Q: An arginine stands among acidic and aromatic side chains on the strands of this target, a DUF4279 domain-containing protein from the Rhizobium/Agrobacterium group. Its sequence is: MSAVSRFEITLRISGDHLDPREITTLLGVEPHLAYRKGGVWKTPKGTSVVGRTGLWNVGAKEVDSGNFEEAIARFLSGIPAAPDVFLALASRFKVELFCGLFLDEYNSGLEISPAVMTLMVERGISLDLDIYSSCDSGEDCED

The starting binder, a nanobody, is: DVQLQASGGGSVQAGGSLRLSCVASQNILFFKSMGWYRQVPGSQRERVALIFGESEYYAGSVEGRFTISRDNAKNSIYLQMNNLKPEDSAVYYCRAKDSVPYWGQGTQVTVSS

In silico complex, binder last:
């Protein structure tokens, strides 16, 4: 059984021709971070940034939550756009769920069901996992 | 071609403070994660602090003492290290990741009792 107690899920859409206002309108949710390639954007903390590509992110944090797979399903259900809207975006941009998994144990696993894979495939969404152990032992960055 | 330049290390007495800096050659908001790792000779690198998306994560041994932050205008991340202990002595590396990880060259921190 998986012992993943903390995870983060971010929907990330990126590309050189991305218009953040278009993405917000099509998906029906406000982003947490968005900018055009080369555009200046001010973060909620007041910092200005110049984008090297267009970016549009919306995220959810799951702390002390149960199942990562259910969290994906809940996250996607909170975005009102139909799957075909996502597919159209995926033909123009990189569309991905960018997920951080924070393990309580050195070794753990998880299962992605056909149901969740269908939610991802029908939307053209790639799954990108960053997995972090509590100790990093046996898991070297470079050897 | 991404390069990371870490700096700000040095020697300090226990209880002291240091601030590490890492400047990137690529817009830091493009990276999916950025963080600080440390390594004592003969040991593996350990994660100290991480920015993932809009969240900050810390190793238990440094929580409450260290703060990671981001300055997008200077294209840099920082590690503010307060109440330093001898066991915090290590080479500190910054890391940034998109599809693959990139590492800085490291900066030495030495805490004397």
């Amino acid at each position: 059984m998986s012992a993943v107690s903390r995870f983060e899920i971010t929907l990330r859409i990126s590309g050189d021709h991305l218009d953040p206002r278009e993405i917000t309108t099509l998906l029906g949710v406000e982003p947490h971070l968005a900018y055009r390639k080369g555009g200046v954007w001010k973060t909620p903390k007041g910092t200005s940034v110049v984008g090297r590509t267009g970016l549009w992110n919306v995220g959810a944090k799951e702390v002390d939550s149960g199942n990562f797979e259910e969290a994906i399903a809940r996250f996607l259900s909170g975005i009102p756009a139909a799957p075909d809207v996502f597919l159209a975006l995926a033909s123009r941009f990189k569309v991905e769920l960018f997920c951080g998994l924070f393990l309580d144990e050195y070794n753990s696993g998880l299962e992605i069901s056909p149901a969740v894979m269908t939610l991802m495939v029908e939307r053209g969404i790639s799954l990108d996992l960053d997995i972090y152990s509590s100790c990093d032992s046996g898991e070297d960055c470079e050897d | 071609d991404v390069q990371l330049q870490a700096s700000g290390g040095g020697s300090v007495q226990a209880g002291g403070s240091l601030r590490l800096s890492c400047v990137a050659s690529q817009n830091i908001l493009f990276f999916k994660s950025m963080g600080w790792y440390r390594q004592v000779p003969g040991s593996q690198r350990e994660r100290v602090a991480l920015i993932f998306g809009e969240s900050e994560y810390y190793a238990g041994s440094v929580e409450g003492r260290f703060t990671i932050s981001r300055d997008n205008a200077k294209n840099s991340i920082y590690l503010q290290m307060n109440n330093l202990k001898p066991e915090d002595s290590a080479v500190y590396y910054c890391r940034a990741k998109d599809s693959v990880p990139y590492w800085g060259q490291g900066t030495q921190v030495t805490v004397s009792s």

How do they meet?

A: All structures and binding outcomes here are computed, not measured. Numbering runs sequentially along each chain, without an antibody scheme. That arginine, target R12, pairs with binder D98, while binder K32 and K97 form salt bridges to target E96, D128 and D130 between them. In the binder's CDR2 loop, L50, F52 and Y57 cover a patch that includes target F98, F102 and Y132.

Q: With K to R at position 97, does the mutant hold the target as well as before?

A: Yes, and it is predicted to hold better, so it becomes the parent for further substitutions. In CDR3, lysine pairs with target D130 alone, whereas arginine bridges D128 and D130. Its broad charged group probably suits two neighbouring carboxylates.

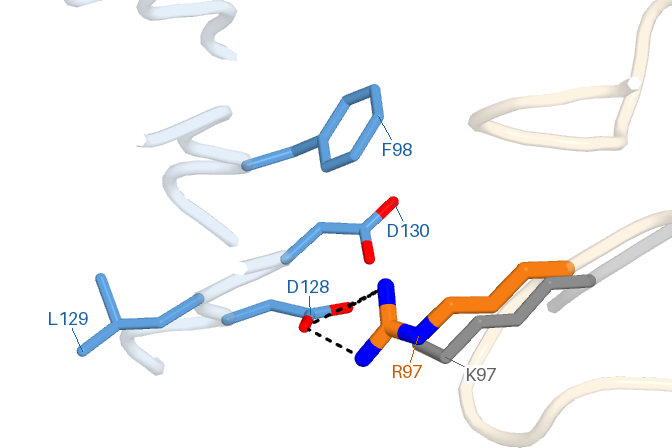
K to R at position 97, with the old side chain gray, the new one orange and target residues, including D128 and D130, blue. Throughout, dashed lines are the polar contacts of just the one model drawn; some don't hold up in repeat predictions, and the text doesn't count them.

Q: Assume N to F at position 27 and F to K at position 30. Is binding predicted to drop?

A: Yes, sharply. In CDR1, F27 gains packing against target Y35, W41 and V49. K30, however, loses the ring's contacts with target Y35, R52 and T53 and puts positive charge beside R12. Repulsion may contribute, though neither substitution is isolated.

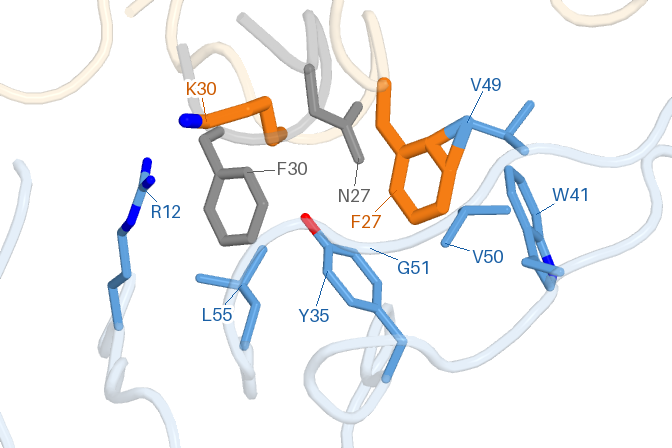
N to F at position 27 and F to K at position 30, near target R12, Y35 and W41.

Q: F to Y at position 52 with D to Q at position 98: keep or toss?

A: Toss; the prediction is far worse, with no reliable placement of the binder. In the parent, F52 lies across the target's aromatic patch and D98 pairs with target R12. Removing that charge may matter, but there are no trustworthy new contacts to compare.

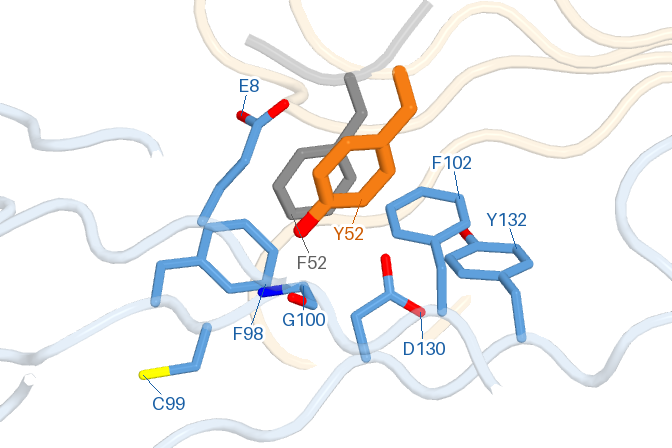
F to Y at position 52, with target F98, F102 and Y132.

Q: Would K to R at position 32 with Y to I at position 57 be a step backward?

A: Yes, a large predicted one. R32 retains the salt bridges to target E96 and D128. I57 still touches target R6 and F102 but cannot hydrogen-bond to E8, and binder R47 loses packing on target Y132 and D136. Either substitution could be responsible.

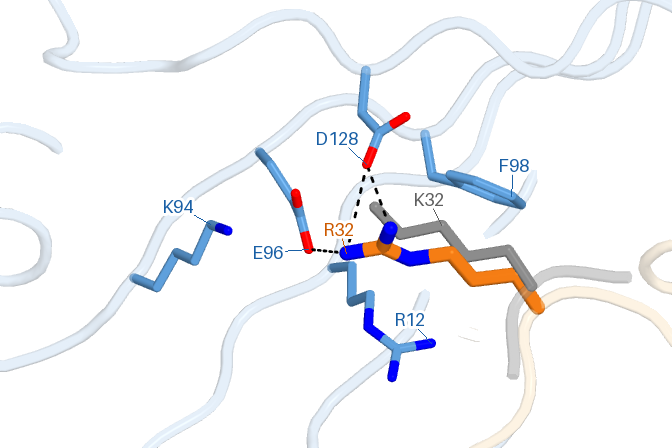
K to R at position 32, near target R12, E96 and D128.

Q: Where does L to M at position 50 with Y to W at position 57 land relative to the parent?

A: Far below it in predicted binding. M50 keeps target Y132 but loses F102, and W57 gives up the hydrogen bond to target E8. New backbone hydrogen bonds from binder E54 and E56 apparently fail to compensate.

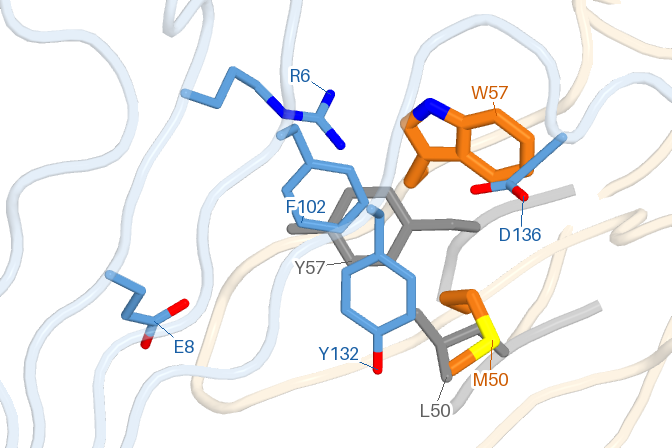
L to M at position 50 and Y to W at position 57, near target E8, F102 and Y132.

Q: Does the mutant with L to I at position 50 hold on as well as before?

A: Yes, about as well in the prediction, and the parent stays. Isoleucine keeps target Y132 and loses F102, while binder R47 gains a hydrogen bond to the backbone of target S133. Reaching F102 from here seems dispensable.

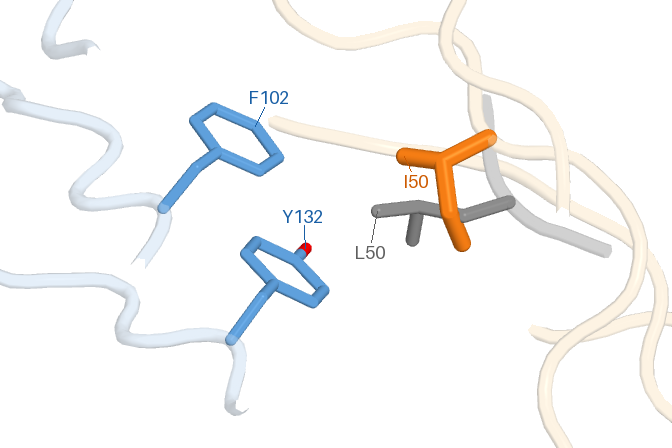
L to I at position 50, with target F102 and Y132.

Q: Suppose S to T at position 55. Is binding expected to fall?

A: Yes, it is predicted to fall. Both side chains hydrogen-bond to target E8, so the local contacts leave this unexplained. Elsewhere, binder E46 comes near the like-charged target D140.

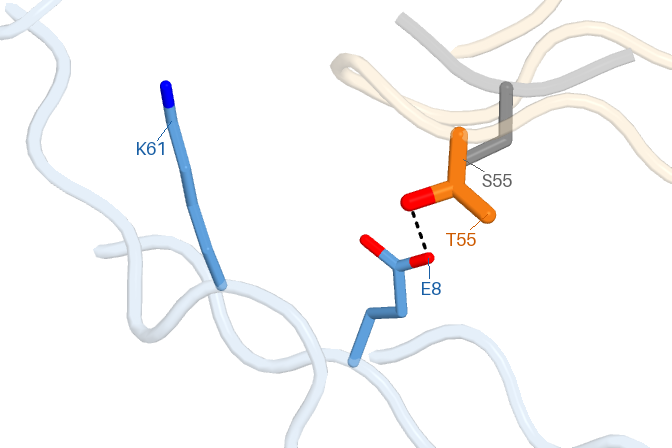
S to T at position 55, near target E8 and K61.

Q: Keep or toss K to N at position 32 with S to V at position 33?

A: Toss; modelled binding is much weaker. N32 hydrogen-bonds to target R12 but forfeits the salt bridges to E96 and D128. V33 only grazes target D130 and Y132, where serine makes hydrogen bonds. Both polar losses plausibly hurt.

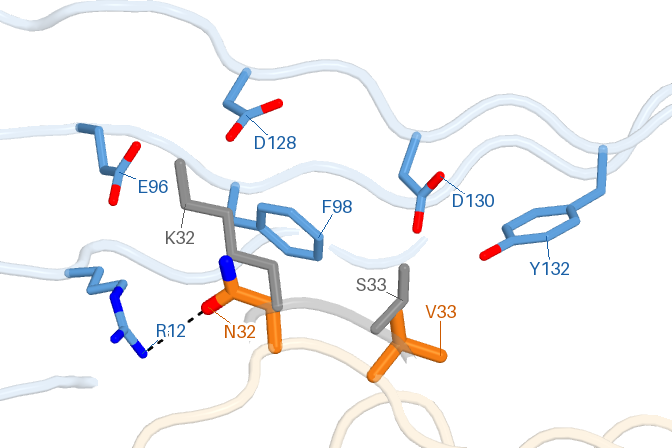
K to N at position 32 and S to V at position 33, near target E96, D128, D130 and Y132.

Q: Is F to Y at position 52 with S to G at position 99 a step backward?

A: No, predicted binding stands about still, so neither is carried forward. Y52 preserves the ring's packing and adds hydrogen bonds to the backbone of target C99 and G100. Binder position 99 has little target contact either way. Tyrosine can evidently fit, which casts suspicion on D to Q at position 98 in the earlier pair.

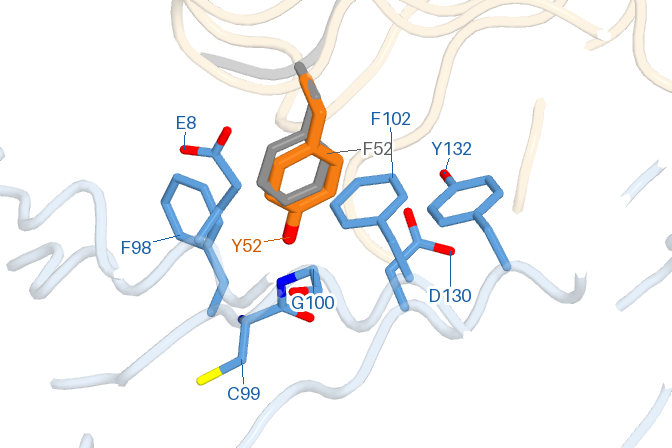
F to Y at position 52, near target F98, C99 and G100.

Q: Where does Y to R at position 57 with R to K at position 97 land?

A: Far below the parent, with no dependable predicted arrangement. It removes the tyrosine that bonds to target E8 and the arginine spanning target D128 and D130. The starting design also has K97, so that reversal alone seems insufficient to explain the result.

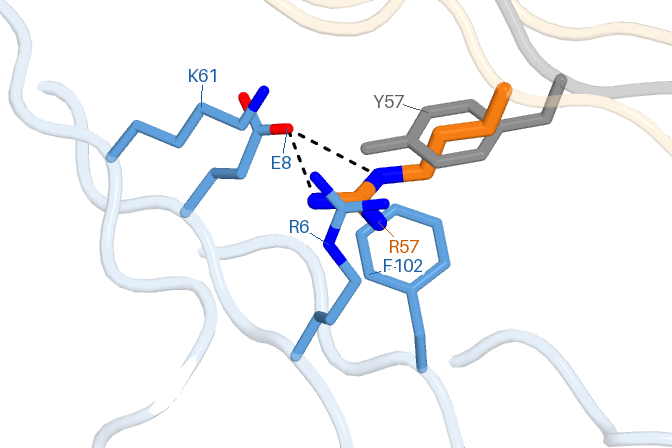
Y to R at position 57, with target R6, E8 and F102.

Q: With L to F at position 50, does the binder hold on as well?

A: No, it is predicted to hold less well. Both residues rest against target F102 and Y132, so the contacts offer no clear cause. The rigid, bulkier ring may fit less comfortably.

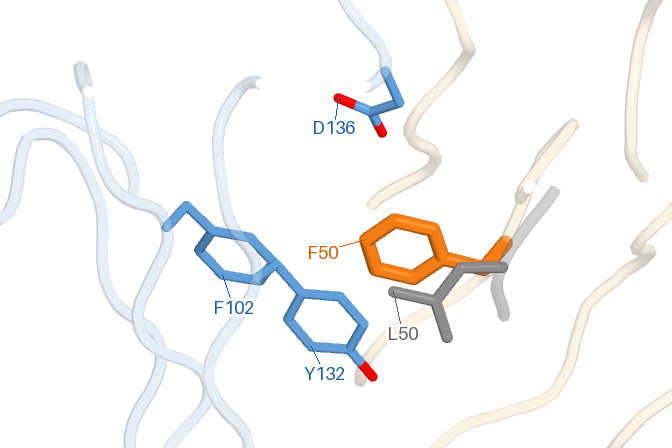
L to F at position 50, near target F102 and Y132.

Q: Assume F to Y at position 30 and E to Q at position 54. Does predicted binding drop?

A: No, it rises, and this mutant becomes the parent. Y30 keeps its backbone hydrogen bond with target R12, adds one with Y35 and gains packing on R12 and L55. Where E54 has no consistent contact, Q54 touches target H32 and makes a backbone hydrogen bond with E8. Removing negative charge near E8 may help, but the credit cannot be divided.

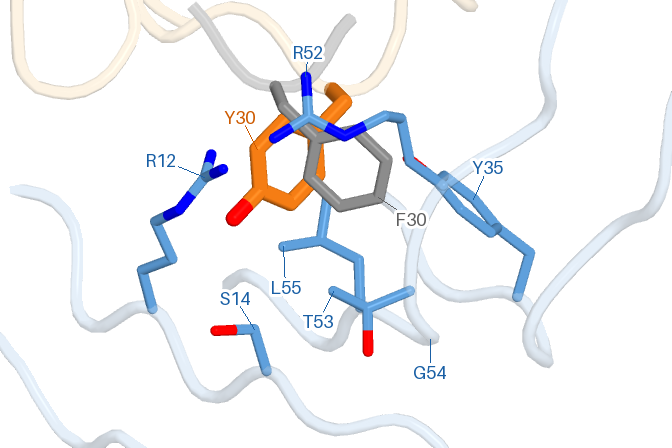
F to Y at position 30, near target R12, Y35, R52 and T53.

Q: K to L at position 32 with S to T at position 55: keep or toss?

A: Toss; computed binding falls steeply. L32 touches target T10 and F98 but cannot pair with E96 or D128, and neighbouring CDR1 contacts with target Y35 and R52 are lost. T55 still bonds to target E8, though it is unfavourable alone. The missing charge probably deepens the loss.

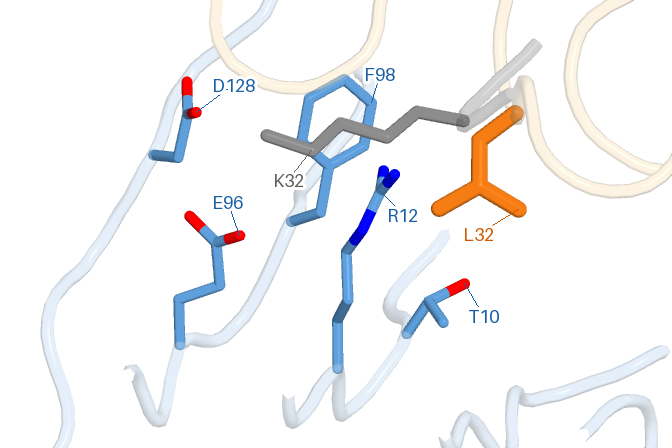
K to L at position 32, near target T10, E96, F98 and D128.

Q: Would Q to V at position 26 with Y to R at position 57 set the binder back?

A: No, it is a predicted step forward, and both enter the parent. V26 still lies against target R52, without glutamine's hydrogen bond. R57 keeps target F102 and forms salt bridges to E8 and D64, which may outweigh the nearby positive R6. Unlike the earlier R57 mutant, this one has R97 and V26, so context appears to matter.

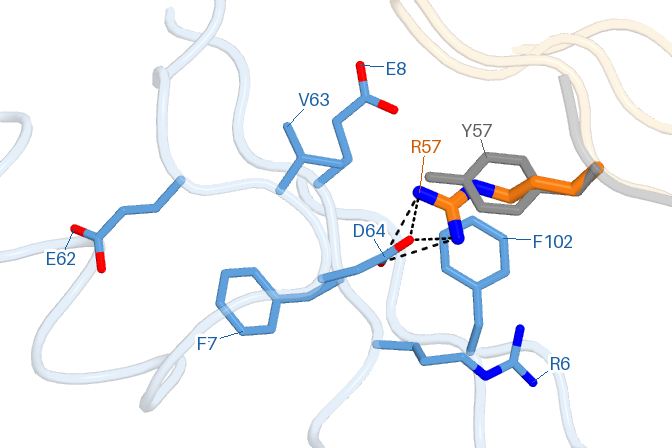
Y to R at position 57, near target R6, E8, D64 and F102.

Q: How does R to W at position 57 with R to Y at position 97 compare with that parent?

A: It is predicted to land far below. W57 keeps target F102, and Y97 touches target F98 and D130 and hydrogen-bonds to D128. Both arginines' salt bridges disappear, suggesting that rings are poor replacements for charge beside these acids.

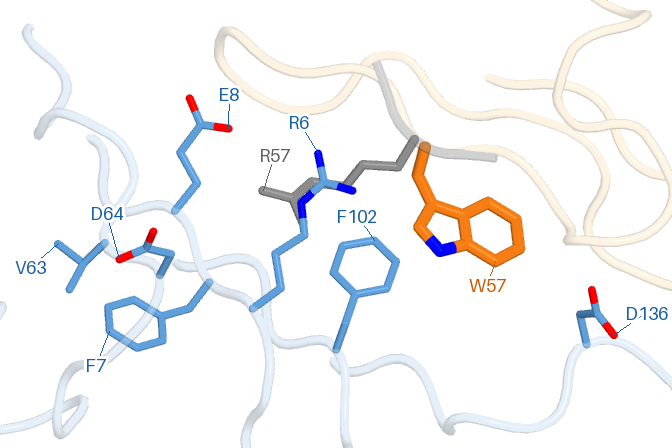
R to W at position 57, near target E8, D64 and F102.

Q: Does N to E at position 27 leave the binder holding on as well?

A: Yes, predicted binding is about level, and the parent is retained. E27 trades a backbone hydrogen bond with target V50 for bonds to Y35 and the R52 backbone. Binder Q54 and R57 lose links to target E8 and D64 respectively, perhaps cancelling any gain.

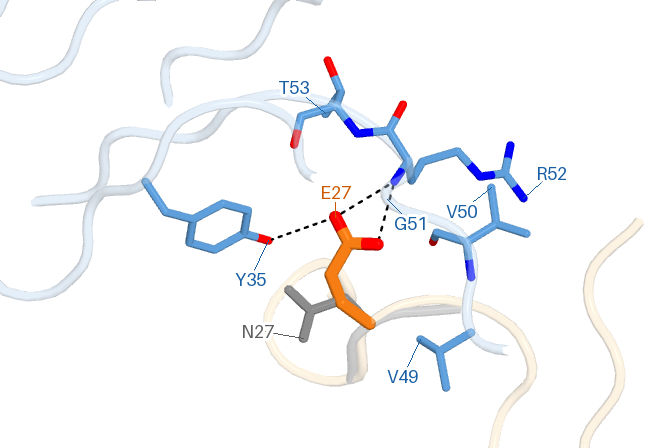
N to E at position 27, near target Y35, V50 and R52.

Q: Suppose Y to F at position 30 and K to W at position 32. Is binding predicted to drop?

A: Yes, greatly. F30 loses contact with target Y35 and T53. W32 lies against target F98 and D128 but makes no salt bridges, again suggesting that packing cannot replace this lysine's charge.

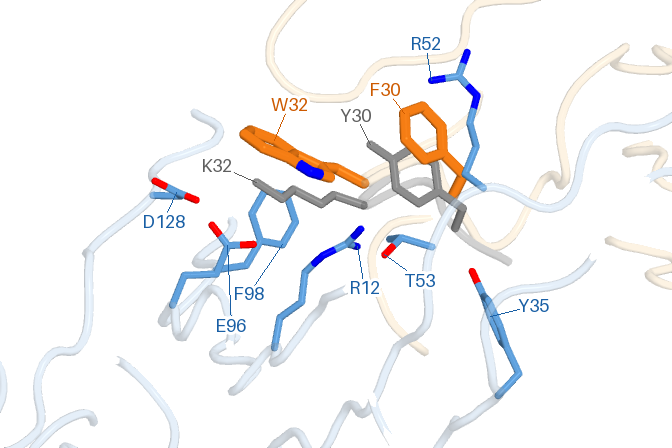
Y to F at position 30 and K to W at position 32, near target Y35, E96 and D128.

Q: Y to E at position 30 with S to K at position 55: keep or toss?

A: Toss; predicted binding worsens. E30 gains a salt bridge to target R52 and bonds to the R52 and T53 backbone, but loses Y35. K55 only brushes target E8, without serine's hydrogen bond. Either loss could outweigh the gains.

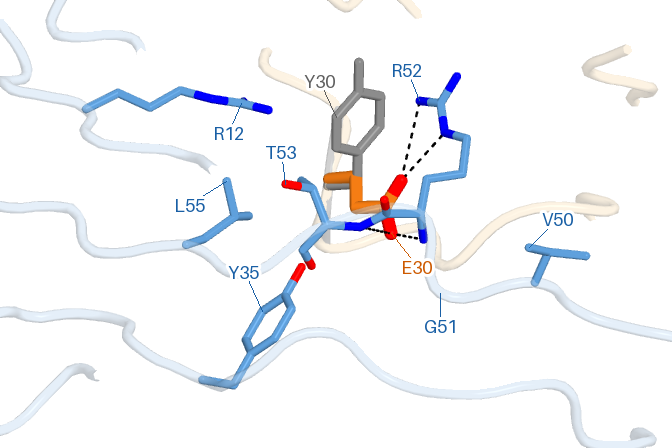
Y to E at position 30, near target Y35, R52 and T53.

Q: Which design comes out best overall?

A: The current parent, predicted to bind far better than the start. It carries Q to V at position 26, F to Y at position 30, E to Q at position 54, Y to R at position 57 and K to R at position 97. Its sequence is: DVQLQASGGGSVQAGGSLRLSCVASVNILYFKSMGWYRQVPGSQRERVALIFGQSERYAGSVEGRFTISRDNAKNSIYLQMNNLKPEDSAVYYCRARDSVPYWGQGTQVTVSS

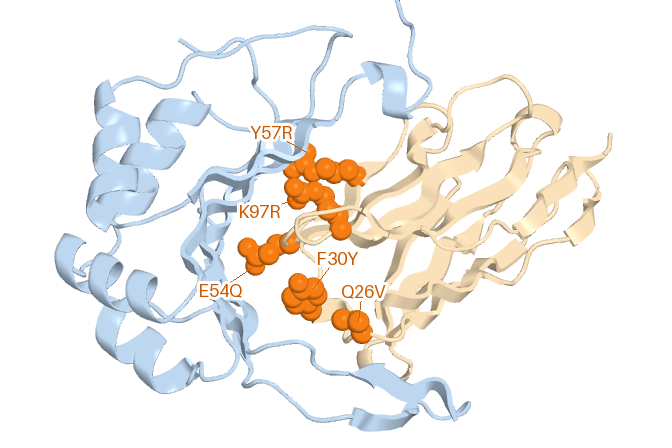
The final complex, with the target pale blue, the binder pale orange and side chains that differ from the start as orange spheres.

Q: What does this target want from a binder?

A: The predictions favour positive side chains aimed at its acids, around an aromatic centre. Binder K32 meets target E96 and D128, binder R97 spans target D128 and D130, and binder R57 reaches target E8 and D64. Of the retained substitutions, only R97 shows its benefit in isolation.

On the binder, they also favour phenylalanine or tyrosine at 52, leucine or isoleucine at 50 and serine at 55. Paired substitutions lend weaker support to tyrosine at 30, serine at 33, glutamine at 54 and aspartate at 98. They argue against replacing K32, even with arginine, against a ring at 50 or a larger residue at 55, and against lysine at 30 beside target R12. At 57, they favour a side chain that both covers target F102 and bonds to target E8.